Biochemist: How does a binder cover a patch of aromatic and sulfur-containing side chains while also satisfying the charges around it? That is the problem at this site on an RNase H type-1 domain-containing protein from Hibiscus.

The target sequence is: MWSSKNSGILYASTSTSCGCKSKTRKMAHELHCPLCTTMTKNGDSILIPPITAPIKWCFWKKPLPGCIKLNTDGSVIPGSSAFGGLLRDDRGNPICAFVTKSFEDNVFLVELMAVWRGLILASDLGISTIWVESDSSNVVKAIDRELKYGPEIGCYLSQIWELLDSFENHLVTHSWREANKAADYLSKMRVGEDDDLLLWPVDFPYMLRNIIKDDAQGKIYFRP

The starting minibinder, of 82 residues, is: SIRRMNLLLFHLNVFIGFGPDTERGAQKILDHIRKFLEKHGSPEARALFEEFAALIRDPNLSAEEKRRELEEFRRRYAELAQ

The two are predicted to dock like this:
Amino acid sequence: MWSSKNSGILYASTSTSCGCKSKTRKMAHELHCPLCTTMTKNGDSILIPPITAPIKWCFWKKPLPGCIKLNTDGSVIPGSSAFGGLLRDDRGNPICAFVTKSFEDNVFLVELMAVWRGLILASDLGISTIWVESDSSNVVKAIDRELKYGPEIGCYLSQIWELLDSFENHLVTHSWREANKAADYLSKMRVGEDDDLLLWPVDFPYMLRNIIKDDAQGKIYFRP
Amino acid sequence: SIRRMNLLLFHLNVFIGFGPDTERGAQKILDHIRKFLEKHGSPEARALFEEFAALIRDPNLSAEEKRRELEEFRRRYAELAQ
């Protein structure tokens, strides 16, 4: 049964659940992922056709009015690691982006730093309601206190938790890589000698603007 | 640049008040700042940094005192880098 109100166990696929997490009570009733919406409400029988393989698609979901979404990503290339992210409003319009060189080459830590840096930016801009999306399930699990970690990672997590608590409302969810292309592009941008670059929409490269436009228009991506 | 120094100091602040378990993380960042200053800093900036680094490593200073020293270093470095 694809949709079940009893247990949330899904025998058709272990990966058909969306990457979003509705752990914060303040946003739990407003499921923005079409997979979550489909699976969390079923007052009627749903006919589930026989499936030889799970359906694999995703899209970038606009936040609700008054909520700003932070998408982050890291890129680990030996000697050239970086992380980046961007803030977008409820219409999908960009507010600000960042690209930061990393002195770390550990994938998990680089992606965690992306969230940390993005939350600092959001706080500096006076954002009150933040929806964080990372395509690292381990980063999301760590923020949800579902993983053990070493002291260095713990220090970054402590600041992330303090930052999240400083917002009026927050939500932290997983995004599939295919729906996180804007952040992926930013993490791979060359920034010359600067270690930390803030970008405003008037200065966005053409490719980044196109990705943002596609996301705002609800472009569907296939998950291979 | 001043922005690069500010980023490194943001990372260092993550470890302020660190005990033995976090000492390596803090030392990595201090080493990055030192390398940055060897390449881009004046002799005055390097000397200022070494005084600051000694204070960050001082076990007799509280986390609050170390954060104040971090903000003072940030301010003084910005004056020197102009």

Structural biologist: Every structure and binding change here is computed, not measured.

Biochemist: Val14, in the binder's first helix, sits against the target's Trp116, Cys155, Tyr156 and Gln159. Could Val14Tyr boost predicted affinity?

Structural biologist: No, predicted binding falls sharply, and the mutant has no reliable placement. A phenol ring is probably too big for this enclosed spot.

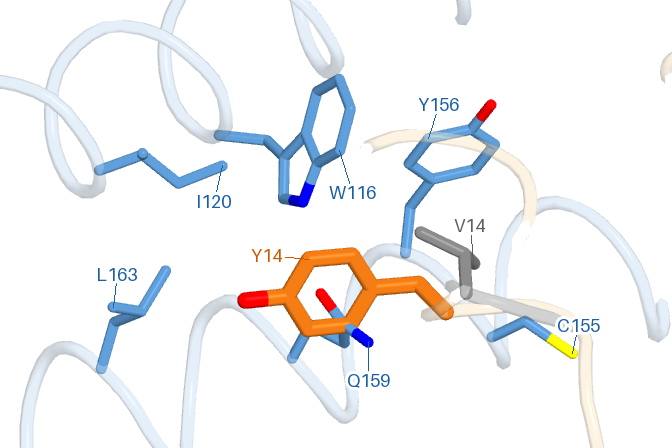
Val14Tyr overlaid on the earlier pose, with the old side chain gray, the new one orange and target residues, including Trp116, Cys155 and Tyr156, blue. Dashes in these pictures mark polar contacts in a single prediction; the text counts only contacts that most of the models share.

Biochemist: Arg34, in the binder's second helix, makes no lasting target contact. Does Arg34Lys bring stronger predicted binding than the running best?

Structural biologist: No, modelled binding weakens and the pose becomes uncertain. The contacts don't explain why.

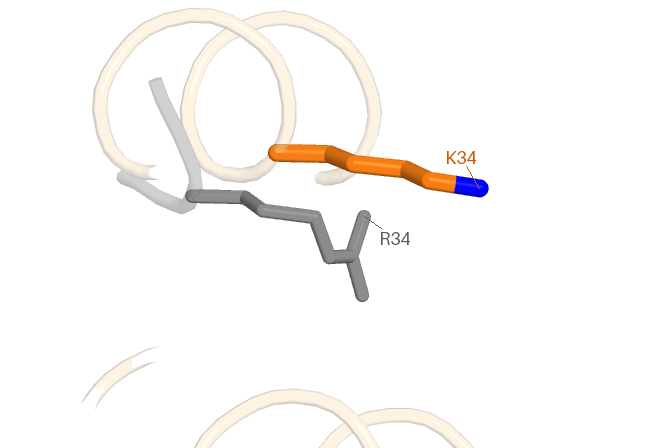
Arg34Lys, with no target residue near enough to draw.

Biochemist: The binder's Phe15, in the first helix, rests on the target's Glu152, Cys155 and Tyr156. What's the verdict on Phe15Tyr?

Structural biologist: Unfavourable, with weaker predicted binding and no dependable pose. The added hydroxyl may lack room or a hydrogen-bond partner.

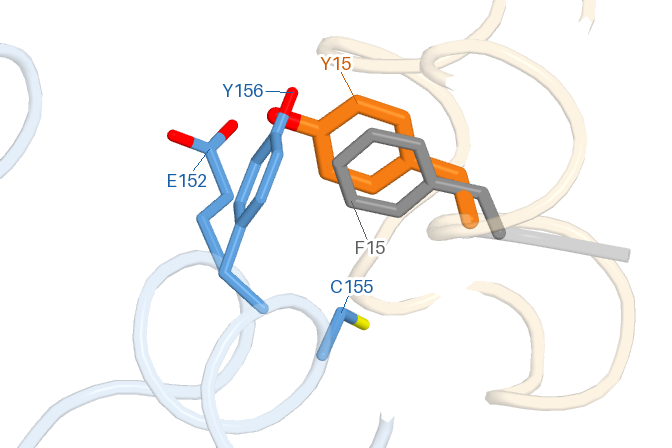
Phe15Tyr beside target Glu152, Cys155 and Tyr156.

Biochemist: On the same helix, His11 touches the target's Phe103, Met113 and Trp116, and both contacts and hydrogen-bonds to Tyr156. Does His11Met sacrifice predicted binding strength?

Structural biologist: Yes, the computed loss is large, and the binder's position is unresolved. Methionine probably cannot replace either the flat ring or its hydrogen bond.

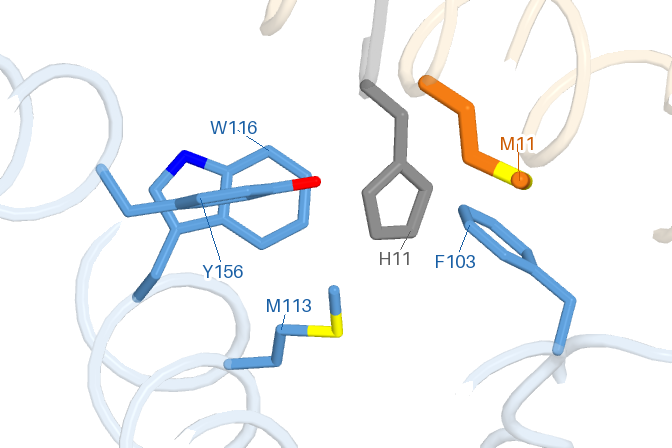
His11Met overlaid on the earlier pose, among target Phe103, Met113, Trp116 and Tyr156.

Biochemist: Asp21, in the binder's second helix, leans on the target's Pro151. Would Asp21Val outcompete the running best?

Structural biologist: No, it is predicted to lose, with no clear docking. Aspartate often stabilizes the beginning of a helix, which valine may fail to do here.

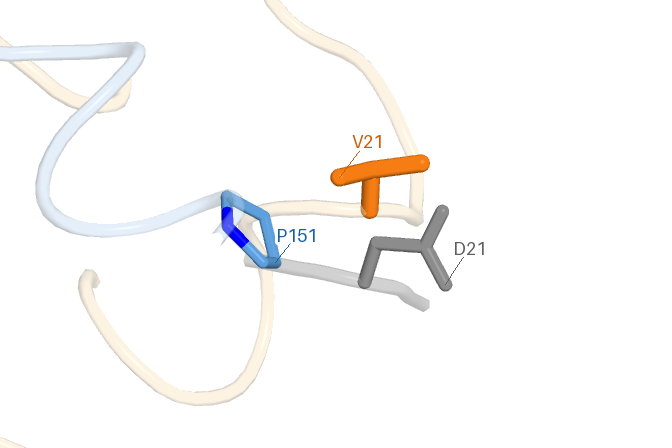
Asp21Val next to target Pro151.

Biochemist: Back at the binder's Phe15, against target Glu152, Cys155 and Tyr156, is Phe15Leu expected to make a better binder?

Structural biologist: No, a far poorer one is predicted, without a trustworthy pose. Leucine is still hydrophobic, so the ring's size and shape seem to matter.

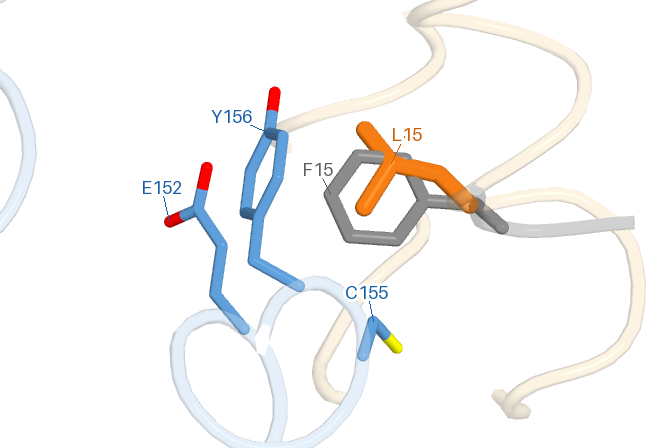
Phe15Leu beside target Glu152, Cys155 and Tyr156.

Biochemist: Leu7, in the binder's first helix, lies against the target's Thr100, Asp195 and Asp196. Could Leu7Tyr boost modelled affinity?

Structural biologist: No, it is expected to reduce binding greatly. No convincing arrangement emerges, perhaps because a rigid ring cannot fit where leucine does.

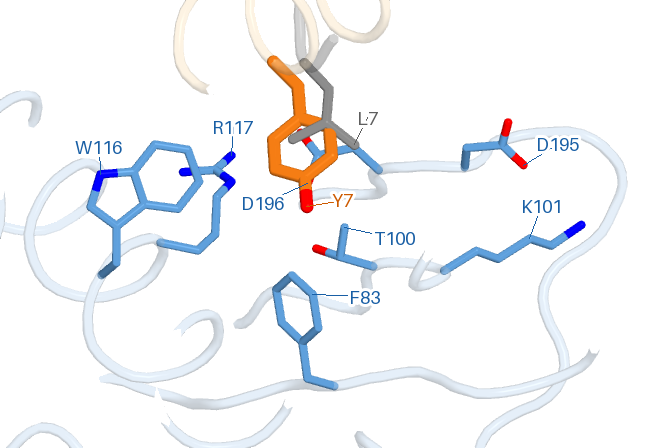
Leu7Tyr with target residues including Thr100, Arg117, Asp195 and Asp196.

Biochemist: Lys28, in the binder's second helix, forms salt bridges with the target's Glu104 and Glu152. Does Lys28His strengthen predicted binding?

Structural biologist: No, computed binding is much weaker and the placement unreliable. Shorter and mostly neutral, histidine probably cannot bridge those carboxylates.

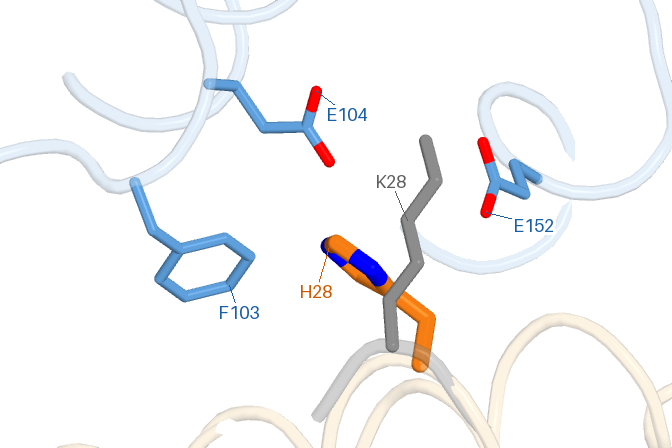
Lys28His overlaid on the earlier pose, near target Phe103, Glu104 and Glu152.

Biochemist: Phe10, in the binder's first helix, contacts the target's Trp116. What's the verdict on Phe10Asp?

Structural biologist: Favourable: predicted binding improves greatly, and this becomes the running best. Asp10 still touches Trp116 and adds a salt bridge to the target's Arg117, which the binder's Leu7 now also contacts. Matching that positive charge likely explains the gain.

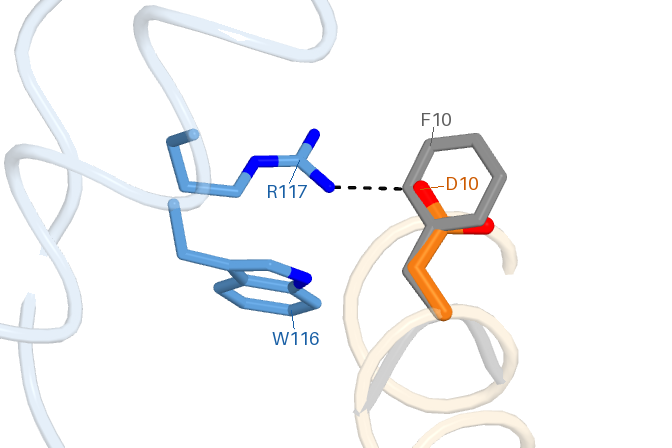
Phe10Asp beside target Trp116 and Arg117.

Biochemist: With Asp10 carried forward, the binder's Leu7 touches target Thr100, Arg117 and Asp196. Does Leu7Phe sacrifice modelled binding strength?

Structural biologist: Yes, a large loss is predicted, with no settled pose. Tyrosine fares similarly, suggesting that the trouble is aromatic bulk.

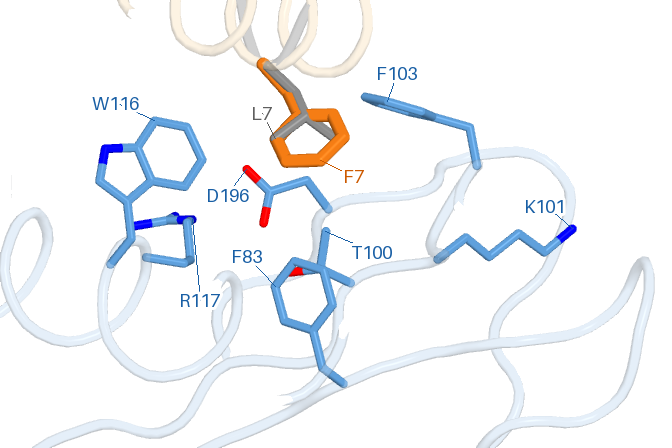
Leu7Phe with target residues including Thr100, Arg117 and Asp196.

Biochemist: Phe18, in the loop between those binder helices, contacts the target's Cys155 and Ser158. Would Phe18His outcompete the running best?

Structural biologist: Yes, it is predicted to, so His18 joins Asp10. It keeps the Cys155 contact but not Ser158. A smaller, more polar ring may suit this edge, though no new contact explains the gain.

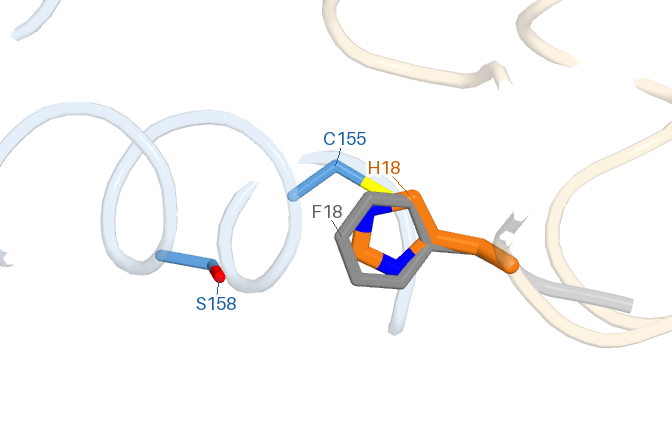
Phe18His near target Cys155 and Ser158.

Biochemist: Leu8, in the binder's first helix, meets the target's Phe103. Is the Leu8Val mutant predicted to be a better binder than the running best?

Structural biologist: No, it is modelled as far poorer. Val8 has no steady target contact, and the binder's Asp10 loses its salt bridge. Binder Val14 gains contact with target Gln159, and the backbone of binder Gly25 hydrogen-bonds to target Glu152, but these apparently cannot compensate. Valine is probably too short to reach Phe103.

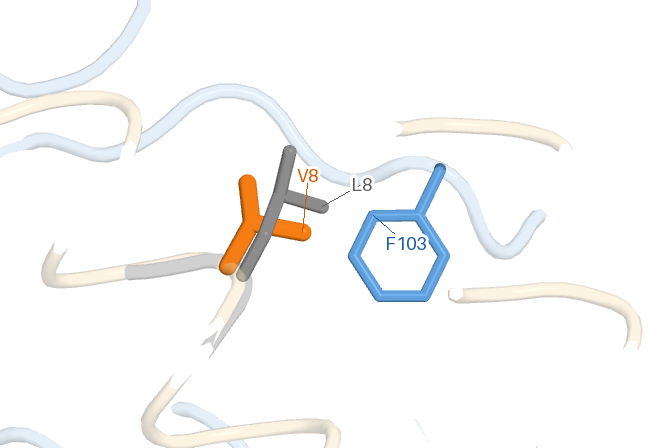
Leu8Val beside target Phe103.

Biochemist: Arg24, in the binder's second helix, has no consistent partner on the target. Could Arg24Ala boost predicted affinity?

Structural biologist: No, binding is expected to stay about level, and the running best keeps arginine. Alanine finds no partner either, so this side chain seems dispensable to the interface.

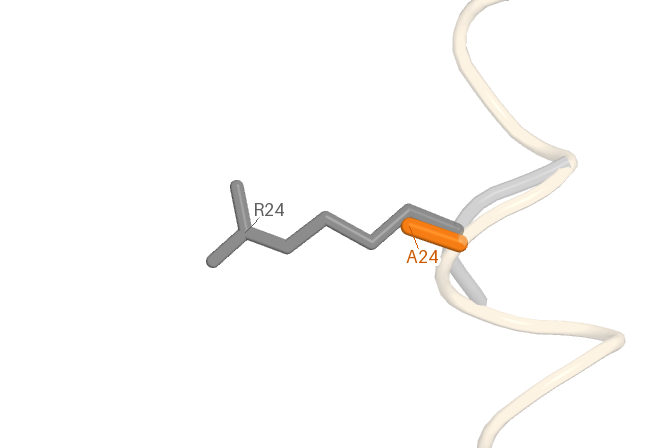
Arg24Ala, with no target residue close enough to show.

Biochemist: Consider the binder's Phe15 again, on target Glu152, Cys155 and Tyr156. Does Phe15Ser bring stronger modelled binding?

Structural biologist: No, predicted binding weakens severely and the docking is uncertain. Serine probably leaves a gap. Together with tyrosine and leucine, it suggests a spot fitted to an unsubstituted phenyl ring.

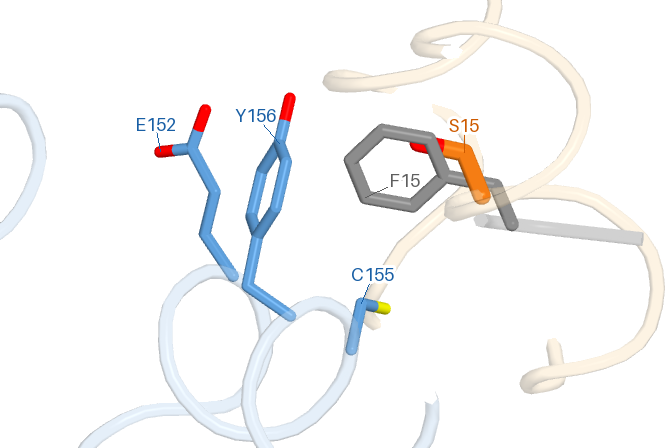
Phe15Ser beside target Glu152, Cys155 and Tyr156.

Biochemist: The binder's Lys28 still pairs with target Glu104 and Glu152. What's the verdict on Lys28Tyr?

Structural biologist: Unfavourable, with weaker computed binding. Tyrosine lies against target Phe103 and Glu104 and hydrogen-bonds to the latter, but the salt bridges vanish, and binder Asp21 leaves target Pro151. As with histidine, losing the positive charge is the likely cost.

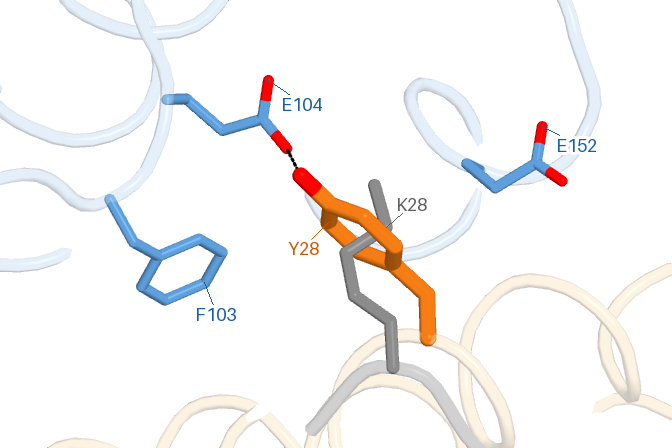
Lys28Tyr among target Phe103, Glu104 and Glu152.

Biochemist: Thr22, early in the binder's second helix, rests against the target's Pro151 and Cys155. Does Thr22Gly sacrifice predicted binding strength?

Structural biologist: No, modelled strength improves, and the mutation is kept. Gly22 only grazes Cys155, while binder Leu7 gains contact with target Asp195 and binder Asp10 nestles against target Arg117. Removing the side chain may let the binder settle better elsewhere.

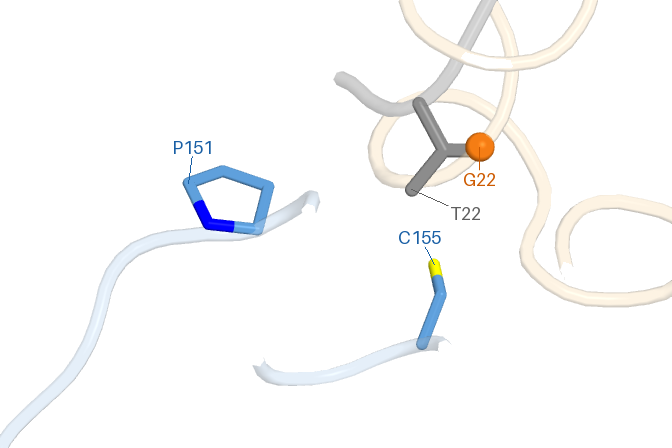
Thr22Gly near target Pro151 and Cys155.

Biochemist: Which design is best overall?

Structural biologist: Phe10Asp/Phe18His/Thr22Gly, which has a confidently modelled interface and is predicted to bind far better than the start.

Its sequence is: SIRRMNLLLDHLNVFIGHGPDGERGAQKILDHIRKFLEKHGSPEARALFEEFAALIRDPNLSAEEKRRELEEFRRRYAELAQ

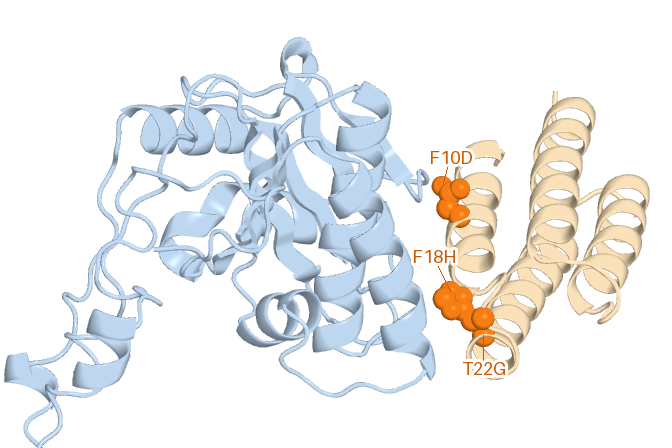
The final complex, with the target pale blue, the binder pale orange and side chains that differ from the start as orange spheres.

Biochemist: What does this target want from a binder?

Structural biologist: The predictions favor a closely fitted first helix. The binder's Leu7 lies by target Thr100, and its Leu8 reaches target Phe103. Its His11 hydrogen-bonds to target Tyr156, while its compact Val14 and aromatic Phe15 cover target Cys155 and Tyr156. The binder's Ile29 and His32 also touch Phe103, though no mutant tests them.

Around that core, they favor complementary charges: binder Asp10 for target Arg117, and binder Lys28 for target Glu104 and Glu152. Binder Arg4 makes an untested salt bridge to target Asp195. Near target Pro151 and Cys155, they prefer the smaller His18 and Gly22 in the binder, with Asp21 retained.

They disfavor aromatic bulk at binder positions 7 and 14, a shorter side chain at 8, methionine at 11, tyrosine, leucine or serine at 15, and loss of the positive charge at 28.